Q: A histidine, with more histidines close by, marks the helical surface of this target, a DinB family protein from Flavobacteriaceae. The binder is an 81-residue minibinder.

The target sequence is: MLIQSLRNNLSENINLLHQLTNEEITLSFPELGNATIGEHMRHSIELLGSLLDNYENGLINYDKRKRDIMLQTDKTEAIKILEKYCFELDKPNKQLSLVHNCFSDTEMLETNYFRELIYNLEHCIHHQALIKVALHSLPHIRISDSFGIAPSTLEYRKQCAQ

The binder starts as: SEDEIAALYADALVFLLRSDRGFRAALRELFGGDEERVSAFLADPARLRSLARRALKSVKSGDPDELEQEFRREFFRAALQ

Co-folded model of the target and the binder:
């Protein structure tokens, strides 16, 4: 269920990227505080990449993720990495160490893969919600009703629709 | 409007920070392990929106990486007071 929820989320992002041009993903939106759709997409991809790329060594540090400008300016590169991550998601749960940097302090926290997947799912959903605001200016784009909406919110809407 | 943009960004950043396990652990340590105080501090939307607005003013580029980092700083400063 968790793995499939995140695969569905990544598939929603892939579908969106197929509909956008590289010009549109680099366009600044006042509605996003002058950020671009590409910047939000790259940010989500790289946070998830910090988890997946470090699963084997077990040490997660989201603050040291590499920024790759191609992921925010070239839709083909973003789609490629999203497809790779869709494939890589289905891993067993395992104990991980999370490096936490708060101001000048560095601490190690115990966590596990499934807890970090939940965090990344929530993170991806919220950036989808921000992207959706910009999509009001791009009327040719078609996204699912679930885009940018948490699974628990969708379940509530189904119950109320009856 | 500029206020509507700030409110939207604030709401998104607030939700992300509530699920940020590292940041929540740091608050717990700051409050001496008082889980109720951590939860109450994270449940004050007016405070959190004010801090998000301050972060948005500091990071005029709108860069999501910088906004999240600056929001954590503003939030932690508020928790120290």
């Amino acid at each position: 269920m968790l793995i499939q929820s995140l695969r569905n989320n990544l598939s929603e992002n892939i579908n969106l990227l197929h509909q956008l041009t590289n010009e549109e993903i680099t366009l600044s939106f006042p509605e996003l505080g002058n950020a671009t759709i590409g910047e939000h997409m790259r940010h989500s991809i790289e946070l998830l990449g910090s988890l997946l790329d470090n699963y084997e060594n077990g040490l997660i540090n989201y603050d040291k993720r590499k920024r790759d400008i191609m992921l925010q300016t070239d839709k083909t590169e973003a789609i490629k990495i999203l497809e790779k991550y869709c494939f890589e998601l289905d891993k067993p749960n395992k104990q991980l160490s999370l490096v936490h940097n708060c101001f000048s302090d560095t601490e190690m926290l115990e966590t596990n893969y499934f807890r970090e997947l939940i965090y990344n799912l929530e993170h991806c959903i919220h950036h989808q919600a921000l992207i959706k605001v910009a999509l009001h200016s791009l009327p040719h784009i078609r996204i699912s009703d679930s885009f940018g909406i948490a699974p628990s919110t969708l379940e509530y809407r189904k119950q109320c629709a009856q | 409007s500029e206020d509507e943009i700030a409110a939207l960004y604030a709401d998104a950043l607030v939700f992300l920070l509530r699920s940020d396990r590292g940041f929540r652990a740091a608050l717990r340590e700051l409050f001496g392990g008082d889980e109720e105080r951590v939860s109450a501090f994270l449940a004050d939307p007016a405070r959190l929106r004010s801090l998000a607005r301050r972060a948005l003013k500091s990071v005029k580029s709108g860069d999501p990486d910088e906004l999240e980092q600056e929001f954590r700083r503003e939030f932690f400063r508020a928790a120290l007071q």

How do they meet?

A: The binder's first helix lies along target H123, H126 and L130, its second reaches the strands around H100, and binder D63, P64, D65 and E68 face a patch of histidines and arginines. Every structure and outcome here is computed, with no experimental check.

Q: What does L16→R + E29→L + R77→L do?

A: Predicted affinity falls sharply, and the binder has no reliable placement. Binder L16 lay against target H123 and H126, E29 near the similarly charged E107, and R77 made no lasting contact. Arginine may suit that histidine surface poorly, but the changes are not separated.

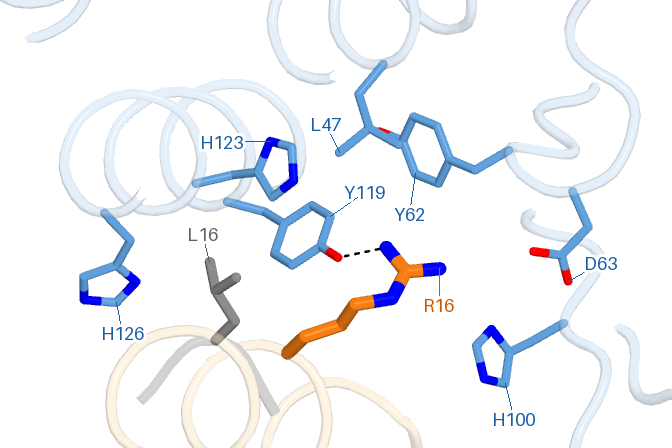
L16→R near target Y119, H123 and H126, with the old side chain gray, the new orange and target residues blue. Dashes in these pictures mark polar contacts in a single prediction; some don't hold up in repeat predictions, and the text doesn't count them.

Q: And S61→T + P64→D?

A: The modelled interface deteriorates badly, leaving the placement uncertain. Binder S61 only grazed the target, while P64 rested against target E39, H40 and H43. Aspartate may be repelled by E39 and lacks proline's rigidity.

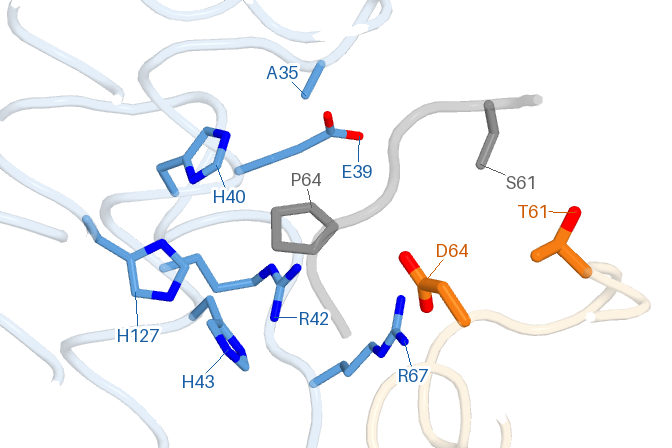
S61→T + P64→D laid onto the earlier pose, near target E39, H40 and H43.

Q: What about L16→V?

A: Predicted affinity rises. Valine keeps leucine's contacts with target H123 and H126 and adds Y119, perhaps because a shorter side chain lets the helix settle differently. This candidate becomes the parent sequence.

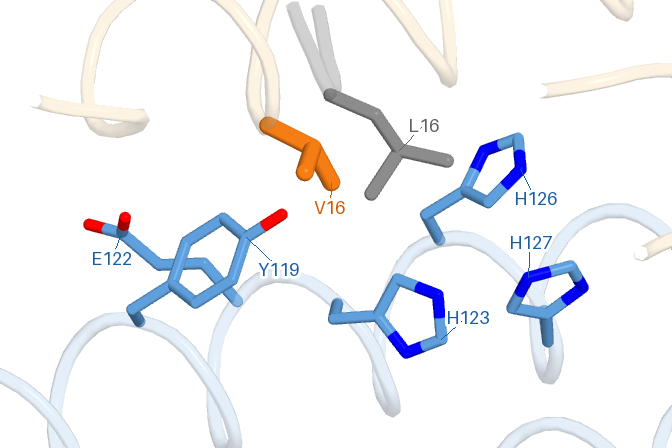
L16→V beside target Y119, H123 and H126.

Q: How does G22→N fare?

A: It is expected to reduce affinity. Asparagine retains the backbone hydrogen bond to target H100 and adds contact with L98 and H100, so the contacts do not explain the loss. The parent sequence stands.

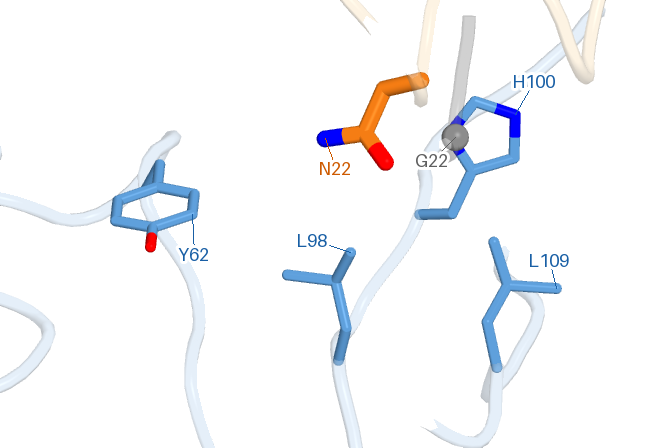
G22→N beside target L98 and H100.

Q: And V16→W + A26→T?

A: The modelled interface improves, and both changes carry forward. The binder shifts: W16 touches only target H126 of valine's partners, and T26 loses alanine's contact with C102. Binder A12 gains target A129 and L130, and F15 gains I125. The repositioned helix may matter more than either side chain.

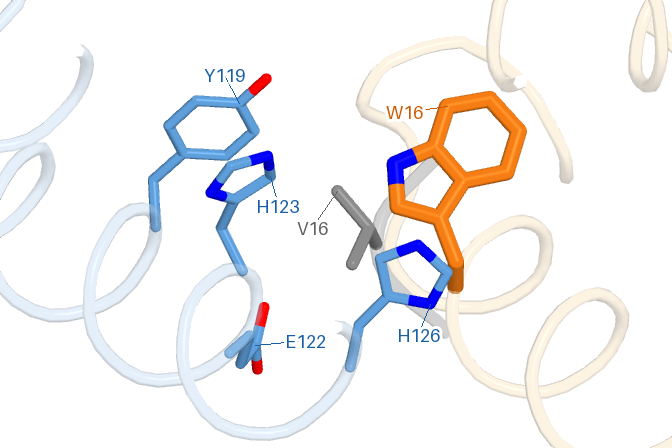
V16→W near target Y119, H123 and H126.

Q: What comes of I5→R + G22→A + G62→P?

A: This is predicted to diminish binding greatly, and no dependable pose emerges. Binder I5 touched target E31 and H136, while G22 had no stable partner. G62 formed a backbone hydrogen bond with target G33, which proline could disrupt by constraining the loop and removing its NH.

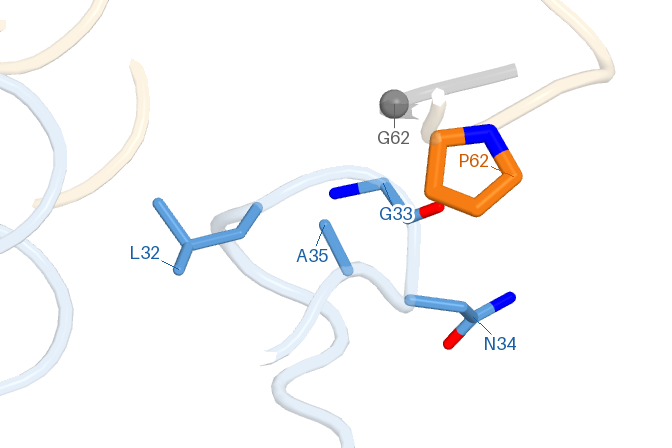
G62→P laid onto the earlier pose, near target G33.

Q: What about L8→E + G22→R?

A: The pair is expected to enhance affinity and enters the parent sequence. Leucine only brushed target V133 and H136, whereas E8 rests against V133 and hydrogen-bonds to H136. R22 adds a salt bridge to target D63 and a hydrogen bond to the N101 backbone. Either new polar anchor could contribute.

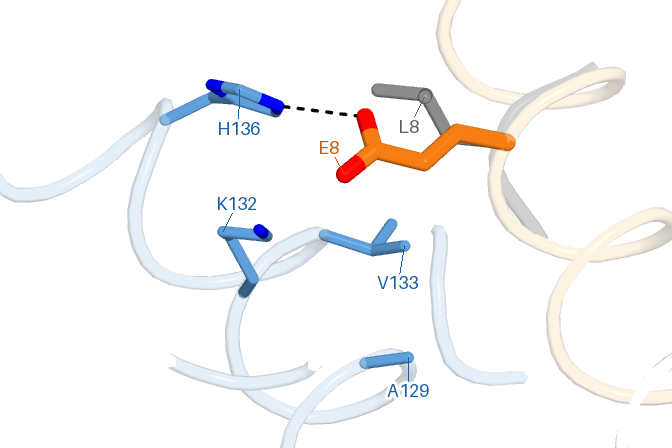
L8→E beside target V133 and H136.

Q: And E8→Q + S19→E?

A: Predicted affinity falls steeply. The binder shifts, and Q8 trades target V133 and H136 for K132, I149 and R157. Binder E19, replacing a marginal serine contact, forms a salt bridge with target R115 but also meets acidic E122. Lost charge at position 8 or repulsion at 19 could be responsible.

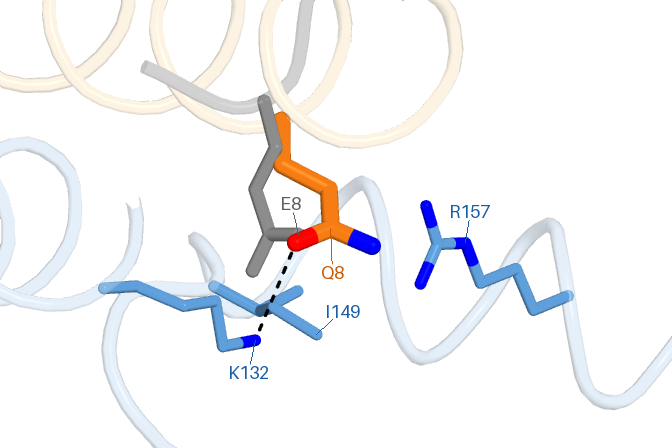
E8→Q near target K132, I149 and R157, with the old binder laid onto the new pose.

Q: How does Y9→W do?

A: The modelled interface deteriorates. Tyrosine touched target L32 and L130; tryptophan keeps L130 but swaps L32 for H126 and A129 as the binder moves. The larger ring may displace the helix.

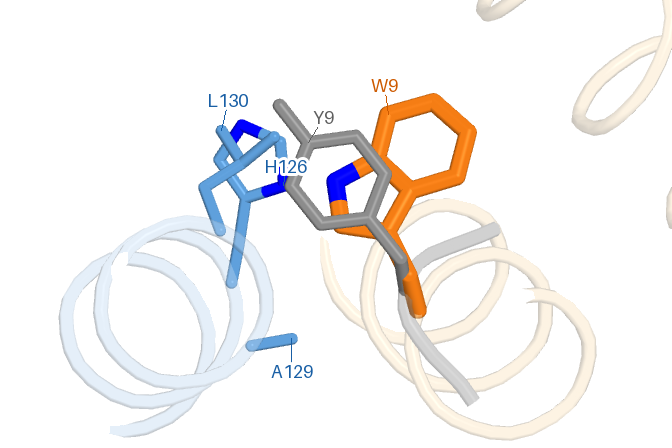
Y9→W near target H126, A129 and L130, with the old binder laid onto the new pose.

Q: And E8→F?

A: It is predicted to diminish binding markedly. Phenylalanine merely skims target A129, giving up V133 and the hydrogen bond to H136, and binder A12 and F15 lose contacts with target H126. This lone change suggests that glutamate's polar tip serves better than a bulky ring.

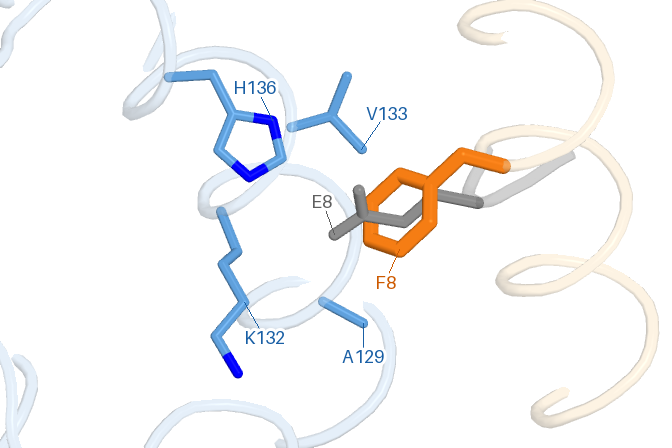
E8→F near target A129, V133 and H136.

Q: What follows from I5→V + F15→K + R22→I?

A: Predicted affinity falls a long way, with no trustworthy placement. Binder I5 touched target E31, and F15 covered I125, H126 and A150. Lysine there puts charge on a largely nonpolar patch, while I22 cannot keep arginine's salt bridge to target D63. Any of these changes may contribute.

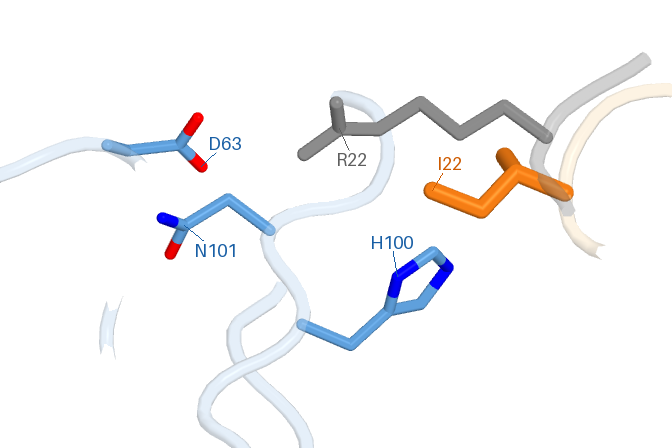
R22→I laid onto the earlier pose, near target D63, H100 and N101.

Q: What about E68→K?

A: The modelled interface deteriorates severely, and the pose becomes uncertain. Binder E68 hydrogen-bonded to target H123 and H127. Lysine reverses the charge and cannot accept hydrogen bonds, so these histidines appear to favor a carboxylate.

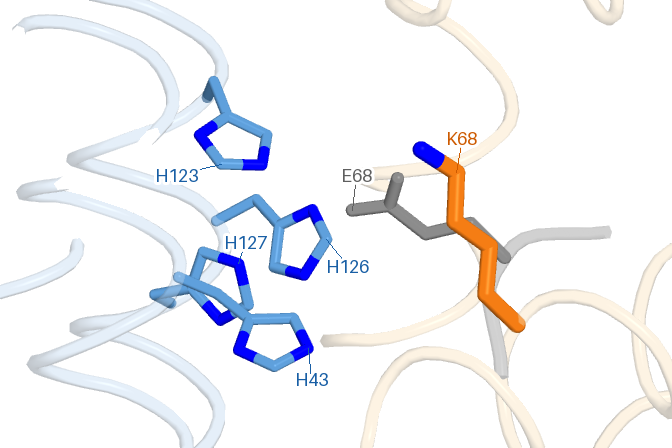
E68→K near target H43, H123 and H127.

Q: And R22→H + D65→A?

A: These are expected to reduce affinity substantially. Binder D65 formed salt bridges with target R42, R65 and R67 and a hydrogen bond with H43, all beyond alanine's ability. H22 loses the bridge to target D63. Removing charge pairs at both sites probably explains the drop.

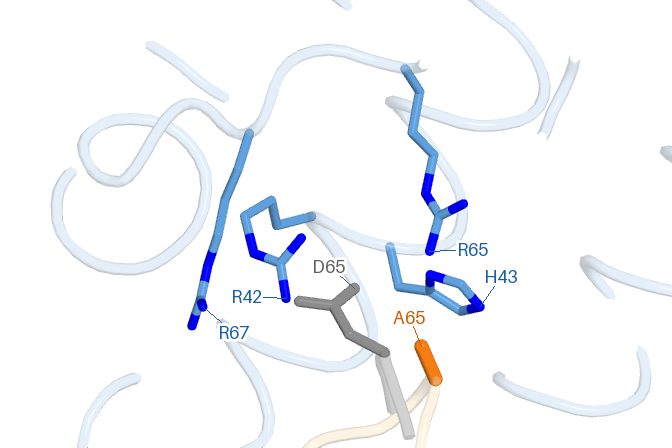
D65→A near target R42, H43, R65 and R67.

Q: How about R22→N + D63→Y?

A: Predicted affinity falls heavily. Binder N22 loses arginine's bonds and only grazes target H100. Binder Y63 exchanges a salt bridge with target R67 for contact with N34, A35 and E39, which seemingly cannot offset the combined losses.

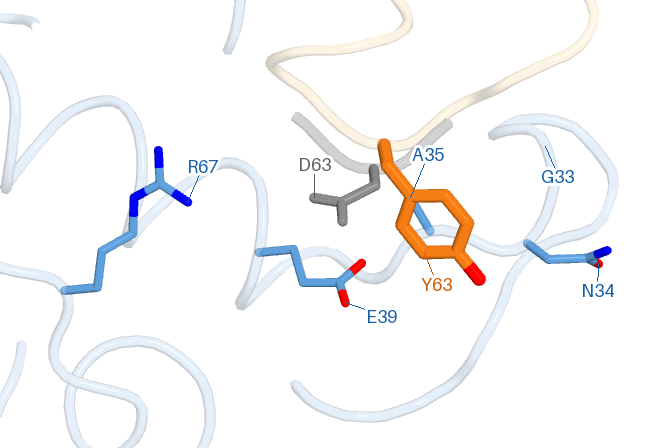
D63→Y near target N34, A35, E39 and R67.

Q: What does R21→M do?

A: It is predicted to boost binding and joins the parent sequence. Arginine bridged to target E116 and touched Y119; methionine instead lies against R115, where a neutral chain may be more welcome. The binder shifts and its E8 pairs with target K132, but that also occurs in poorer candidates, so it cannot alone explain the gain.

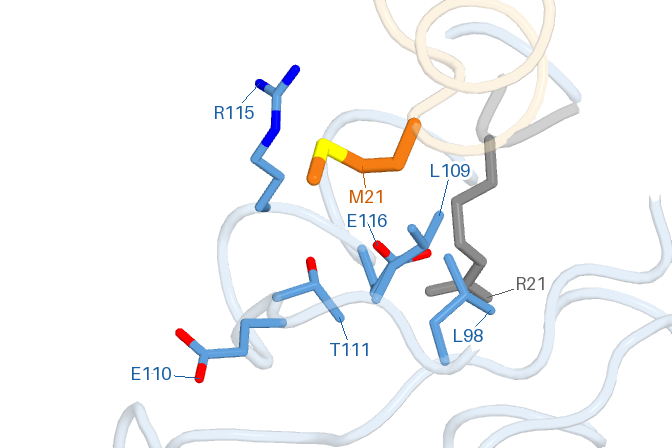
R21→M near target R115 and E116, with the old binder laid onto the new pose.

Q: And Y9→E + S19→N + E29→H?

A: The modelled interface improves, and these changes are kept. Binder position 9 retains target A129 and trades L130 for V133, position 19 retains E122 and trades Y119 for I118, and position 29 adds C102 to F103. Binder A12 and L13 gain target H126. The helix may sit more snugly, though no single change can take the credit.

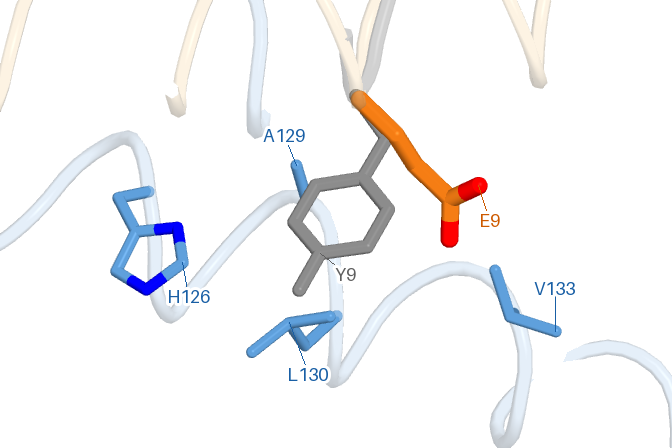
Y9→E near target A129, L130 and V133.

Q: Which design is best overall?

A: That last candidate, with a confidently modelled interface and predicted affinity far above the start.

Its sequence is: SEDEIAAEEADALVFWLRNDMRFRATLRHLFGGDEERVSAFLADPARLRSLARRALKSVKSGDPDELEQEFRREFFRAALQ

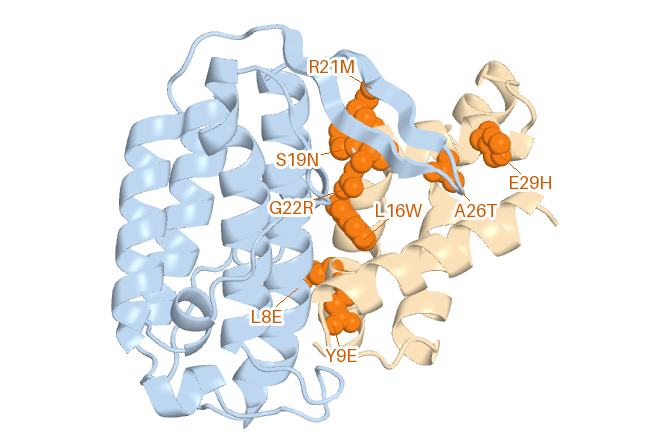
The final complex, with the target pale blue, the binder pale orange and side chains that differ from the start as orange spheres.

Q: What does this target want from a binder?

A: The predictions favor acidic side chains at binder E68, facing target H43, H123 and H127, and E8, facing K132 and R157. Binder D63 and D65 pair with target arginines, and R22 with target D63, although these were only altered alongside other changes. Binder A12, L13, F15 and W16 supply a largely nonpolar surface around target H126, P64 fits against H40 and H43, and neutral methionine is favored over arginine at 21.

The predictions disfavor lysine at 68, phenylalanine at 8, tryptophan at 9 and asparagine in place of glycine at 22. Less certainly, they argue against positive charge at 15 or 16, proline at 62, aspartate at 64, and removing the charges at 22, 63 and 65.